Side-chain replacements in a minibinder against a HEPN domain-containing protein

The target was a HEPN domain-containing protein from Bacillota.

Target sequence: MFIGKVRHNINVSNEYEILATKDEEVALCLKKIKEYRHSIYFFVQAMEKYIRSKIFTLVNPNLDYFRKKNHNHSIDNAIEFLVEIISPDKNIQQQIKSQLDKYVLQDINFQKLHNNLRYPFYNLKNNSYSCIDFNKRDCEVIEKKLTDLKIYLNQLQRL

Starting binder sequence: NEELRREIRMLEKKIRKLKKIIREQEEIIEELEGGGDGEERKELRRLKKENKETQANLFMVRFMLKRAERDLQ

Computed backbone of the complex, before any changes:
């Protein structure tokens, strides 16, 4: 049984932006009802999709190279993909990525955050499972990072 | 929000300094593109890289300014 209906020949950048906006709206609703863990999850989903929307304003998603680069669905992959598009020079890419990671995203480990939002983890120090609890301030930090990222993306052009 | 206003003034000053550096680099680059020996071509490549690095720094400082202006509102 297939759930949904396929729509063909879409504008890829526009669809990513629509989906990002919906994720952000859901995250805001979840924050309002104090579901901070799930709110953070959807804010991060929105971040990835805003990045991919911007990428496909800059390059053609139907070219084989860019289609393959878009295959990995992590926000870390989306960031690497974006940085590669901004500059062909590997040294400039490293500078841009370091600046983006540090000054826009505050060196958040998104892979660890993604896992901690979804699962308990085994704590080797305690030889037992631990869980990260998320509060309103954690949610507000991530919401601010989404806002800052949108400012960054709106300003972005090829260097 | 005197902290934010101070930050904005500092960032505006930094933008002016970086723009001056970029302009100076671009003037030297244009002079070297008229030259032809191997030493000048190495210097040209090095300076073009520095110019791109400075432009990336300017972009980041402009982002910080825009963020600070929004936070002040």
């Amino acid at each position: 049984m297939f759930i949904g209906k396929v729509r063909h020949n879409i504008n890829v950048s526009n669809e990513y932006e629509i989906l990002a906006t919906k994720d952000e709206e859901v995250a805001l609703c979840l924050k309002k009802i104090k579901e901070y863990r799930h709110s953070i999850y959807f804010f991060v989903q929105a971040m990835e999709k805003y990045i991919r929307s911007k990428i496909f304003t800059l390059v053609n998603p139907n070219l084989d190279y860019f289609r393959k680069k878009n295959h990995n669905h992590s926000i870390d992959n989306a960031i690497e993909f974006l940085v590669e598009i901004i500059s062909p020079d590997k040294n400039i890419q490293q500078q841009i990525k370091s600046q983006l990671d540090k000054y826009v995203l505050q060196d958040i480990n998104f892979q660890k955050l993604h896992n901690n939002l979804r699962y308990p983890f085994y704590n080797l120090k305690n030889n037992s499972y631990s869980c990260i609890d998320f509060n309103k301030r954690d949610c507000e930090v991530i919401e601010k990072k989404l806002t800052d990222l949108k400012i960054y993306l709106n300003q972005l052009q090829r260097l | 929000n005197e902290e934010l206003r101070r930050e904005i003034r500092m960032l505006e000053k930094k933008i002016r300094k970086l723009k001056k550096i970029i302009r100076e680099q671009e003037e030297i680059i244009e002079e070297l593109e008229g030259g032809g020996d191997g030493e000048e071509r190495k210097e040209l490549r090095r300076l073009k890289k520095e110019n791109k690095e400075t432009q990336a720094n300017l972009f980041m400082v402009r982002f910080m300014l825009k963020r600070a202006e929004r936070d002040l509102q």

All structures, and every gain or loss in binding described here, were computed rather than measured.

1. With serine in place of Lys52 and glycine in place of Phe63, the binder was a far poorer predicted partner than the starting design, which served as the reference. Lys52 had rested against target Ile92, and Phe63, on the same helix, against target Val104, Asp148, Ile151 and Tyr152. No reliable pose emerged. Glycine removes the ring and tends to destabilize helices, so it was the likelier cause.

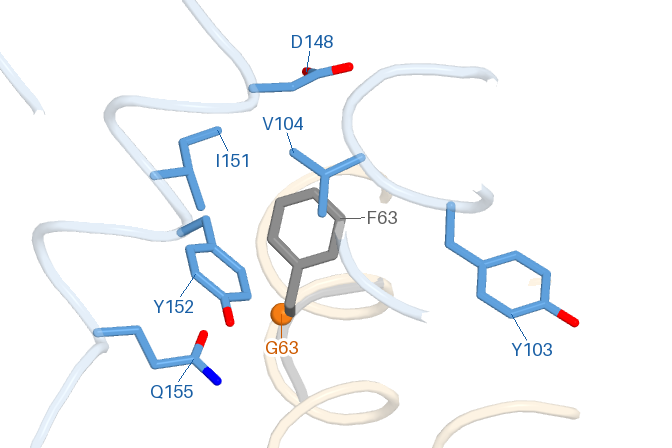
Glycine in place of Phe63, overlaid on the reference pose near target Val104, Asp148, Ile151 and Tyr152, with the old side chain gray, the new residue orange and target residues blue. Each close-up shows one of several predicted models, with close polar atoms joined by dashes; the text goes by what most predictions agree on, which may be fewer bonds.

2. Tryptophan in place of Asn57 and tyrosine in place of Arg67 made the modelled interaction much weaker. Asn57 had hydrogen-bonded to target Gln95 and Gln99. Arg67 had formed a salt bridge with target Asp148 and a hydrogen bond to the backbone of target Tyr103. The new rings could hardly reproduce this polar network, and the binder's placement became uncertain.

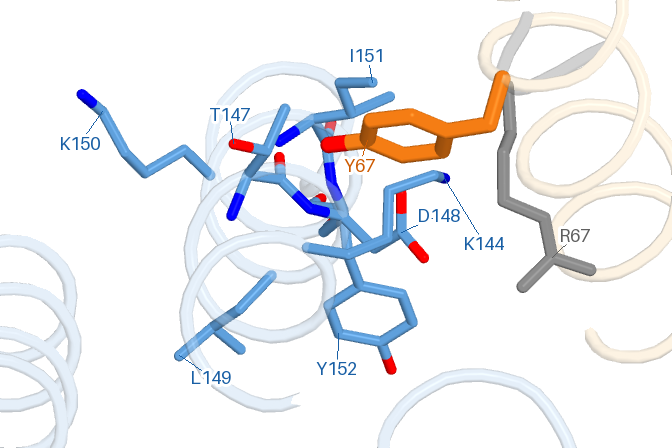
Tyrosine in place of Arg67, overlaid on the reference pose near target Lys144, Asp148 and Ile151.

3. Asparagine in place of both Met64 and Lys66 gave a much poorer predicted binder. Met64 had packed against target Tyr103, which Asn64 only grazed. Lys66 had lain along target Ile151, whereas Asn66 merely brushed target Gln155. The short amides apparently lacked the reach to cover these surfaces. Binder Arg70 gained a salt bridge with target Asp148, but binder Glu53 and Arg67 lost some packing.

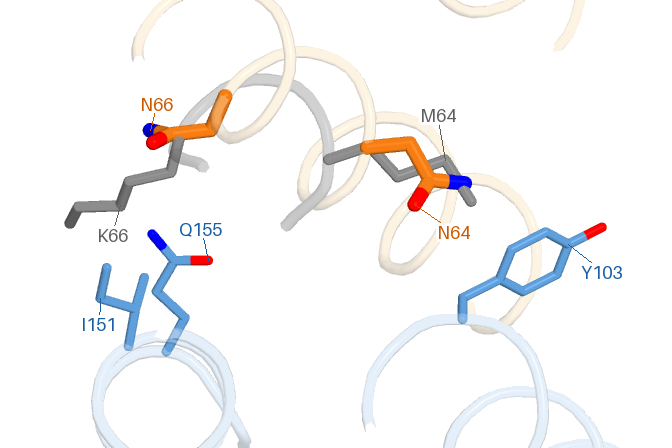
Asparagine in place of Met64 and Lys66, with target Tyr103, Ile151 and Gln155.

4. The modelled interaction weakened sharply with aspartate in place of Met60 and valine in place of Met64. Met60 had nestled among target Gln99, Tyr103, Val104 and Tyr152, with Met64 also covering Tyr103. The complex could not be modelled with confidence. A carboxylate is probably costly on this largely nonpolar surface, and the shorter valine may have added to the loss.

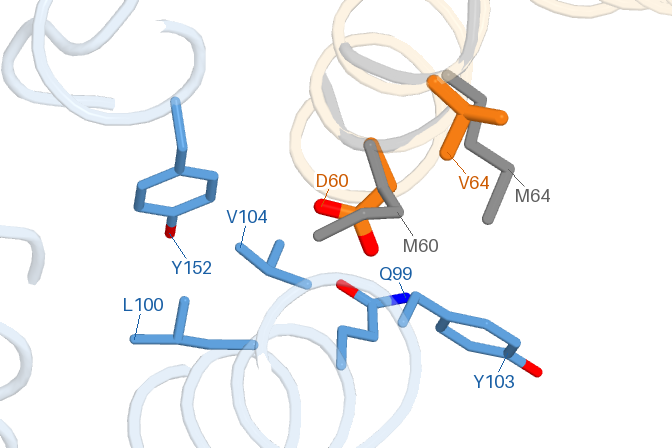
Aspartate in place of Met60 and valine in place of Met64, overlaid on the reference pose near target Gln99, Tyr103, Val104 and Tyr152.

5. A design with isoleucine in place of Lys52, threonine in place of Ala56 and lysine in place of Phe63 was a far poorer predicted binder. It had no dependable pose. Ala56 had sat just within reach of target Gln95, Ile96, Gln99 and Leu159, so a branched residue may have crowded that spot. Lys63 also brought a charge to where the ring had met target Val104 and Ile151.

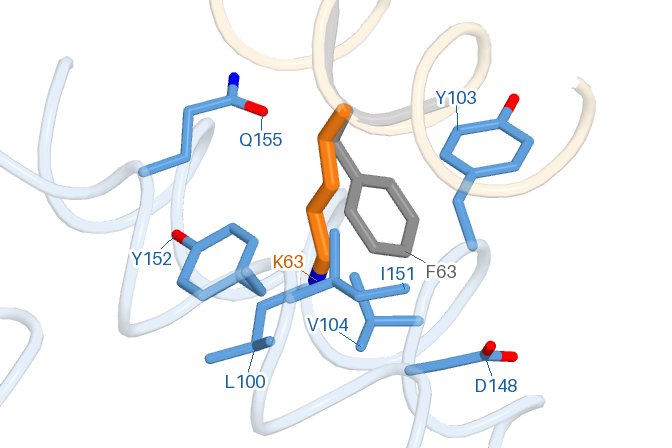
Lysine in place of Phe63, overlaid on the reference pose near target Val104, Asp148, Ile151 and Tyr152.

6. Leucine in place of Asn57, together with methionine in place of Phe63, greatly weakened the modelled interaction. Leucine could not make the hydrogen bonds to target Gln95 and Gln99. Methionine kept position 63 hydrophobic, but a flexible chain may be a poor substitute for a flat ring. Without a trustworthy pose, neither explanation could be checked.

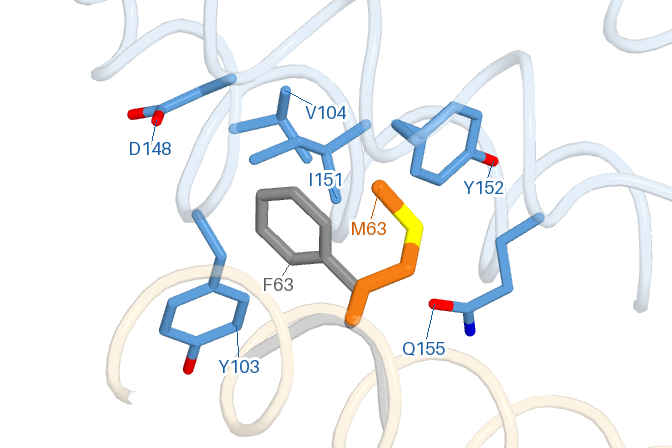
Methionine in place of Phe63, overlaid on the reference pose near target Val104, Ile151 and Tyr152.

7. Serine in place of Glu53 and phenylalanine in place of Arg67 produced a far poorer predicted binder. Ser53 kept the backbone hydrogen bond to target Gln95 and added another, but gave up packing on that residue and target Ile92. Phe67 lay against target Lys144 and Asp148, without arginine's salt bridge or its bond to the target Tyr103 backbone. Binder Asn57 and Met60 also lost contacts. Ring packing seemed a poor exchange for polar pairing at this charged site.

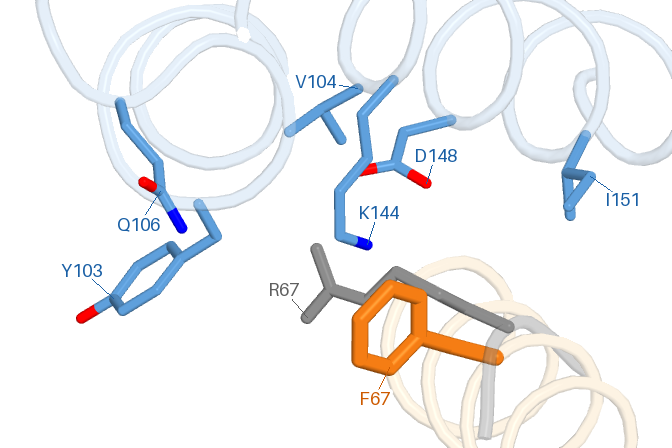
Phenylalanine in place of Arg67, with target Tyr103, Lys144 and Asp148.

8. With leucine in place of Phe63 and glutamine in place of Asp71, the modelled interaction was much weaker. Asp71 had formed a salt bridge with target Lys144, which a neutral amide cannot do. Leucine offered less surface than phenylalanine to target Val104, Ile151 and Tyr152. Either loss might explain why no convincing pose was found.

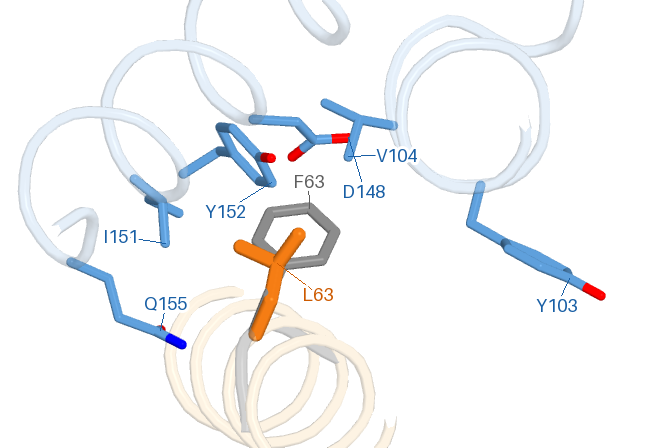
Leucine in place of Phe63, overlaid on the reference pose near target Val104, Ile151 and Tyr152.

9. Alanine in place of Phe63 and glutamate in place of Asp71 also made a much poorer predicted binder. Its position on the target was uncertain. These replacements preserved both the tendency to form a helix and the negative charge that had faced target Lys144. That pointed to the missing ring as the main problem, although the longer acid was not tested alone.

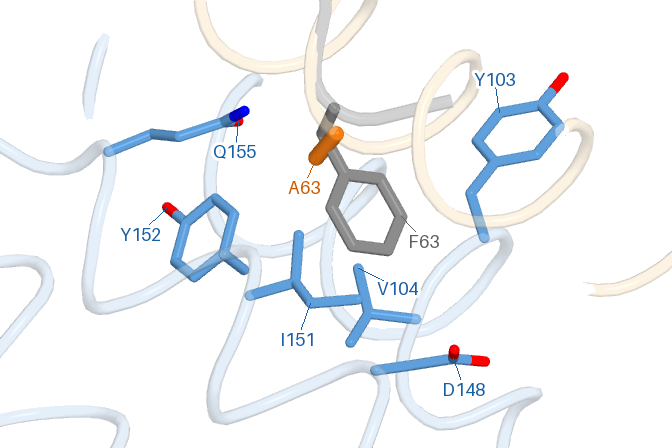
Alanine in place of Phe63, with target Val104, Asp148, Ile151 and Tyr152.

10. The modelled interaction became far weaker with tyrosine in place of Lys52 and histidine in place of Arg67. No pose was well supported. Histidine is shorter than arginine and mostly uncharged, so it was unlikely to link target Asp148 and the Tyr103 backbone. Whether tyrosine suited the spot beside target Ile92 remained open.

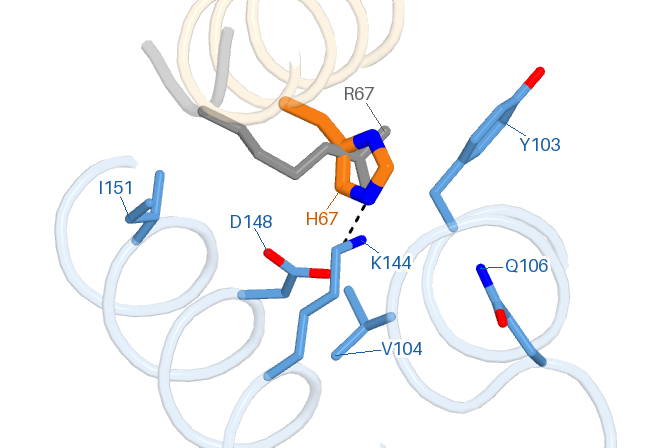
Histidine in place of Arg67, with target Tyr103, Lys144 and Asp148.

11. Lysine in place of Arg62 and glutamine in place of Phe63 left a far poorer predicted binder. Arg62 had only skimmed target Gln155, and lysine conserved its charge. The lack of a credible pose was therefore more readily attributed to glutamine, a polar amide on the mostly hydrophobic patch that Phe63 had covered.

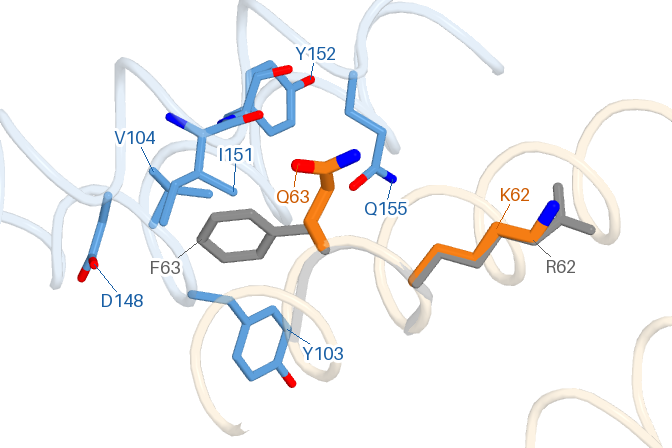
Lysine in place of Arg62 and glutamine in place of Phe63, overlaid on the reference pose near target Val104, Ile151, Tyr152 and Gln155.

12. Phenylalanine in place of Arg62 and tyrosine in place of Arg67 weakened the modelled interaction greatly. As in design 2, which shared Tyr67, the binder could not be placed reliably. Arg62 had little contact to lose, so the more probable cause was removal of the Arg67 bonds to target Asp148 and Tyr103.

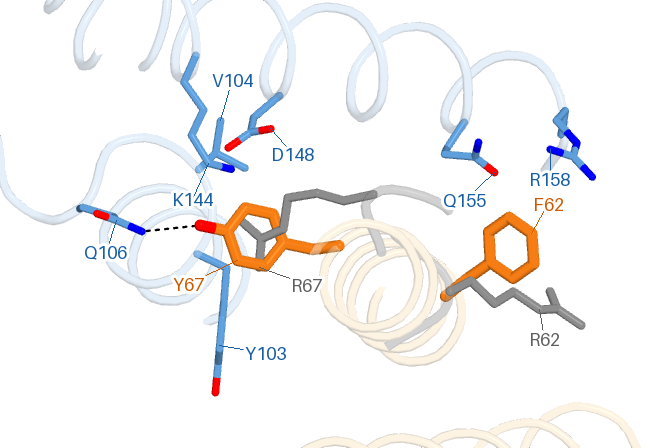
Phenylalanine in place of Arg62 and tyrosine in place of Arg67, with target Tyr103, Asp148 and Gln155.

13. With leucine in place of Lys52 and glutamate in place of Asn57, the design was a far better predicted binder. Leu52 kept the contact with target Ile92 and also reached target Leu159, a natural match of aliphatic side chains. Glu57 gave up the hydrogen bonds to target Gln95 and Gln99, which were thus dispensable here. Binder Gln55 now met target Leu159, and binder Ala56 packed on Gln95 and hydrogen-bonded through its backbone to Gln99, while binder Glu53 and Met60 lost some packing. The helix seemed to have settled differently, though neither replacement could be credited alone. This design became the reference.

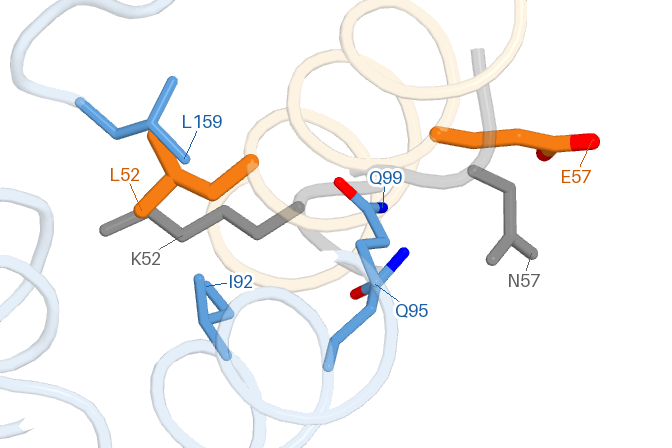
Leucine in place of Lys52 and glutamate in place of Asn57, with target Ile92, Gln95, Gln99 and Leu159.

14. Lysine in place of Phe63 and glutamate in place of Arg67 made the modelled interaction far weaker. In the new reference, Arg67 packed on target Asp148 but lay near the like charge of target Lys144. Glutamate might have relieved that repulsion, only to create another with Asp148. The Phe63 ring was lost too, and no reliable pose remained.

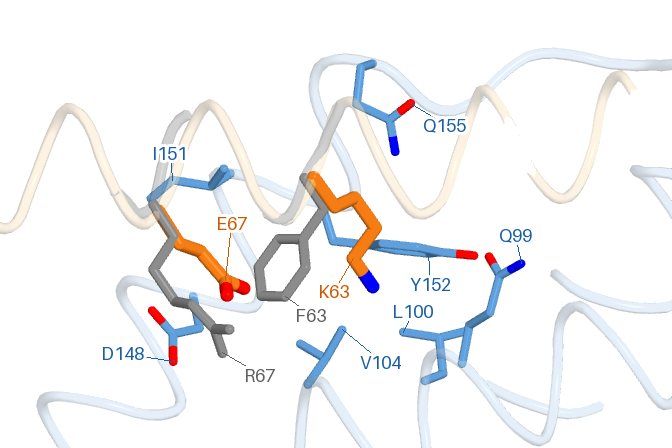
Lysine in place of Phe63 and glutamate in place of Arg67, overlaid on the reference pose near target Val104, Asp148, Ile151 and Tyr152.

15. A design with lysine in place of Glu53 and isoleucine in place of Phe59 was a better predicted binder. Lys53 retained the backbone hydrogen bond to target Gln95 but not the packing on target Ile92. Ile59 stayed against target Gln155, Leu156 and Leu159 and gained Tyr152, while losing the contacts with Ile96 and Gln157 and a backbone bond to Gln155. A compact hydrophobe may have fitted more comfortably, but the contacts did not clearly explain the gain. Both replacements passed into the reference.

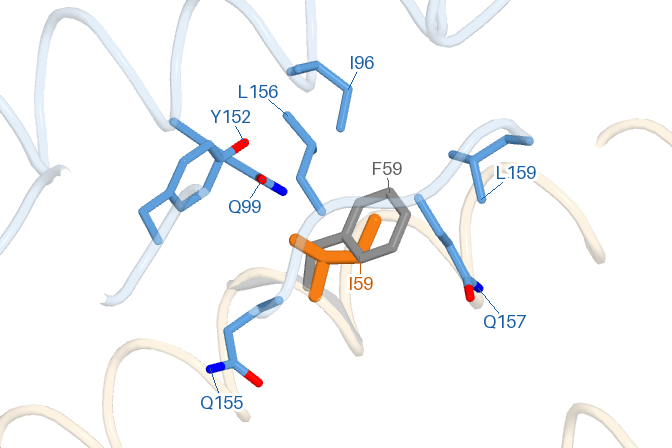
Isoleucine in place of Phe59, with target Ile96, Tyr152, Gln155, Leu156 and Leu159.

16. The modelled interaction grew stronger with histidine in place of Lys49, leucine in place of Met60 and histidine in place of Arg70. Lys49 had made no lasting contact in the reference, whereas His49 hydrogen-bonded to Asp89 in a target loop and packed on target Asn91. Leu60 preserved the packing on target Gln99 and Tyr103, as His70 did on target Thr147 and Ile151. Binder Met64 regained its contact with Tyr103, and binder Arg67 its bond to that residue's backbone. The new polar contact plausibly helped, though it was not isolated. All three replacements were carried forward.

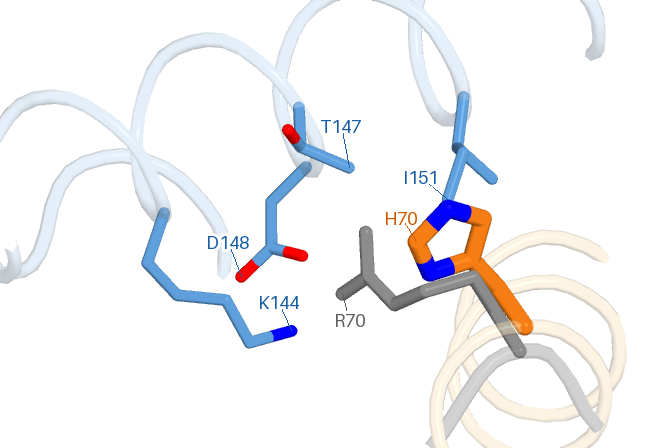
Histidine in place of Arg70, with target Lys144, Thr147, Asp148 and Ile151.

17. Tyrosine in place of Gln55 and arginine in place of Phe63 gave a far poorer predicted binder. Gln55 had rested on target Leu159, and with the pose uncertain, the fit of tyrosine there could not be judged. Arginine might have paired with target Asp148, but it was probably ill suited to the neighboring target Val104, Ile151 and Tyr152.

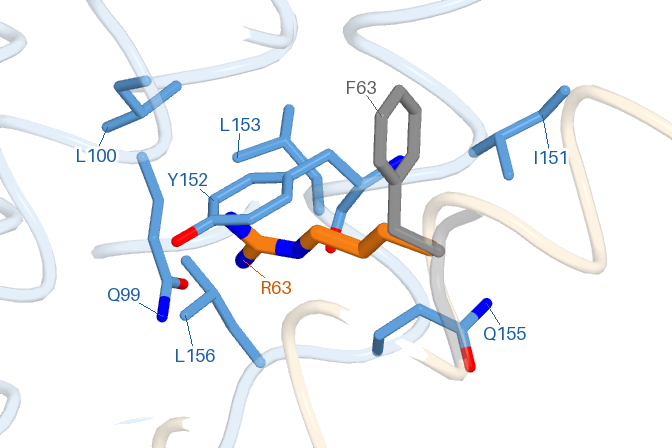
Arginine in place of Phe63, overlaid on the reference pose near target Ile151, Tyr152 and Gln155.

18. With leucine in place of Ala56 and serine in place of Lys66, the modelled interaction was weaker. Leu56 kept alanine's contacts with target Gln95 and Gln99 and added target Ile92 and Ile96. Ser66 hydrogen-bonded to target Gln155, which lysine had scarcely reached. However, binder Lys53 lost its hold on target Ile92 and Gln95, and binder Ile59 parted from target Leu159. The larger residue at 56 may have won its contacts by displacing its neighbors.

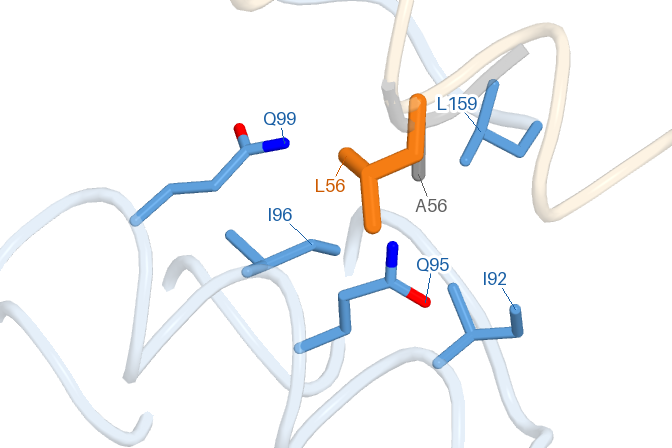
Leucine in place of Ala56, with target Ile92, Gln95, Ile96, Gln99 and Leu159.

Design 16, which combined the replacements of designs 13, 15 and 16, was the best overall. It was a far better predicted binder than the start, with a confidently modelled interface.

Final binder sequence: NEELRREIRMLEKKIRKLKKIIREQEEIIEELEGGGDGEERKELRRLKHENLKTQAELILVRFMLKRAEHDLQ

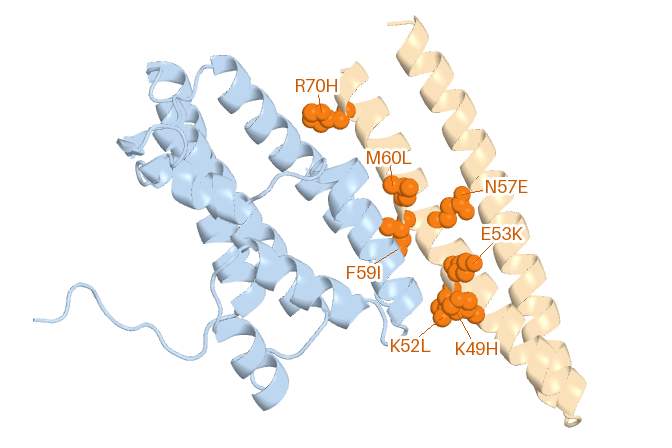
The whole final complex, with the target pale blue, the binder pale orange and the side chains that differ from the start as orange spheres.

The predictions favored a largely hydrophobic face on the binder's second helix, with polar contacts toward its ends. Phe63, set against target Val104, Asp148, Ile151 and Tyr152, appeared central. Arg67 suited target Asp148 and the Tyr103 backbone. Every design that changed either residue was a far poorer predicted binder, although each carried other replacements as well.

Nonpolar side chains were favored at binder position 52, with leucine between target Ile92 and Leu159; at 59, with isoleucine against target Tyr152, Leu156 and Leu159; and at 60 and 64, with leucine and methionine on target Tyr103. Position 56 appeared best left small, its backbone bonded to target Gln99. At the ends, binder His49 paired with target Asp89, His70 rested on target Thr147 and Ile151, and Asp71 met the charge of target Lys144.

The predictions argued against smaller or charged residues at binder position 63, rings or an acid at 67, short polar side chains at 60 and 64, and added bulk at 56, with the reservation that none of these was tested singly.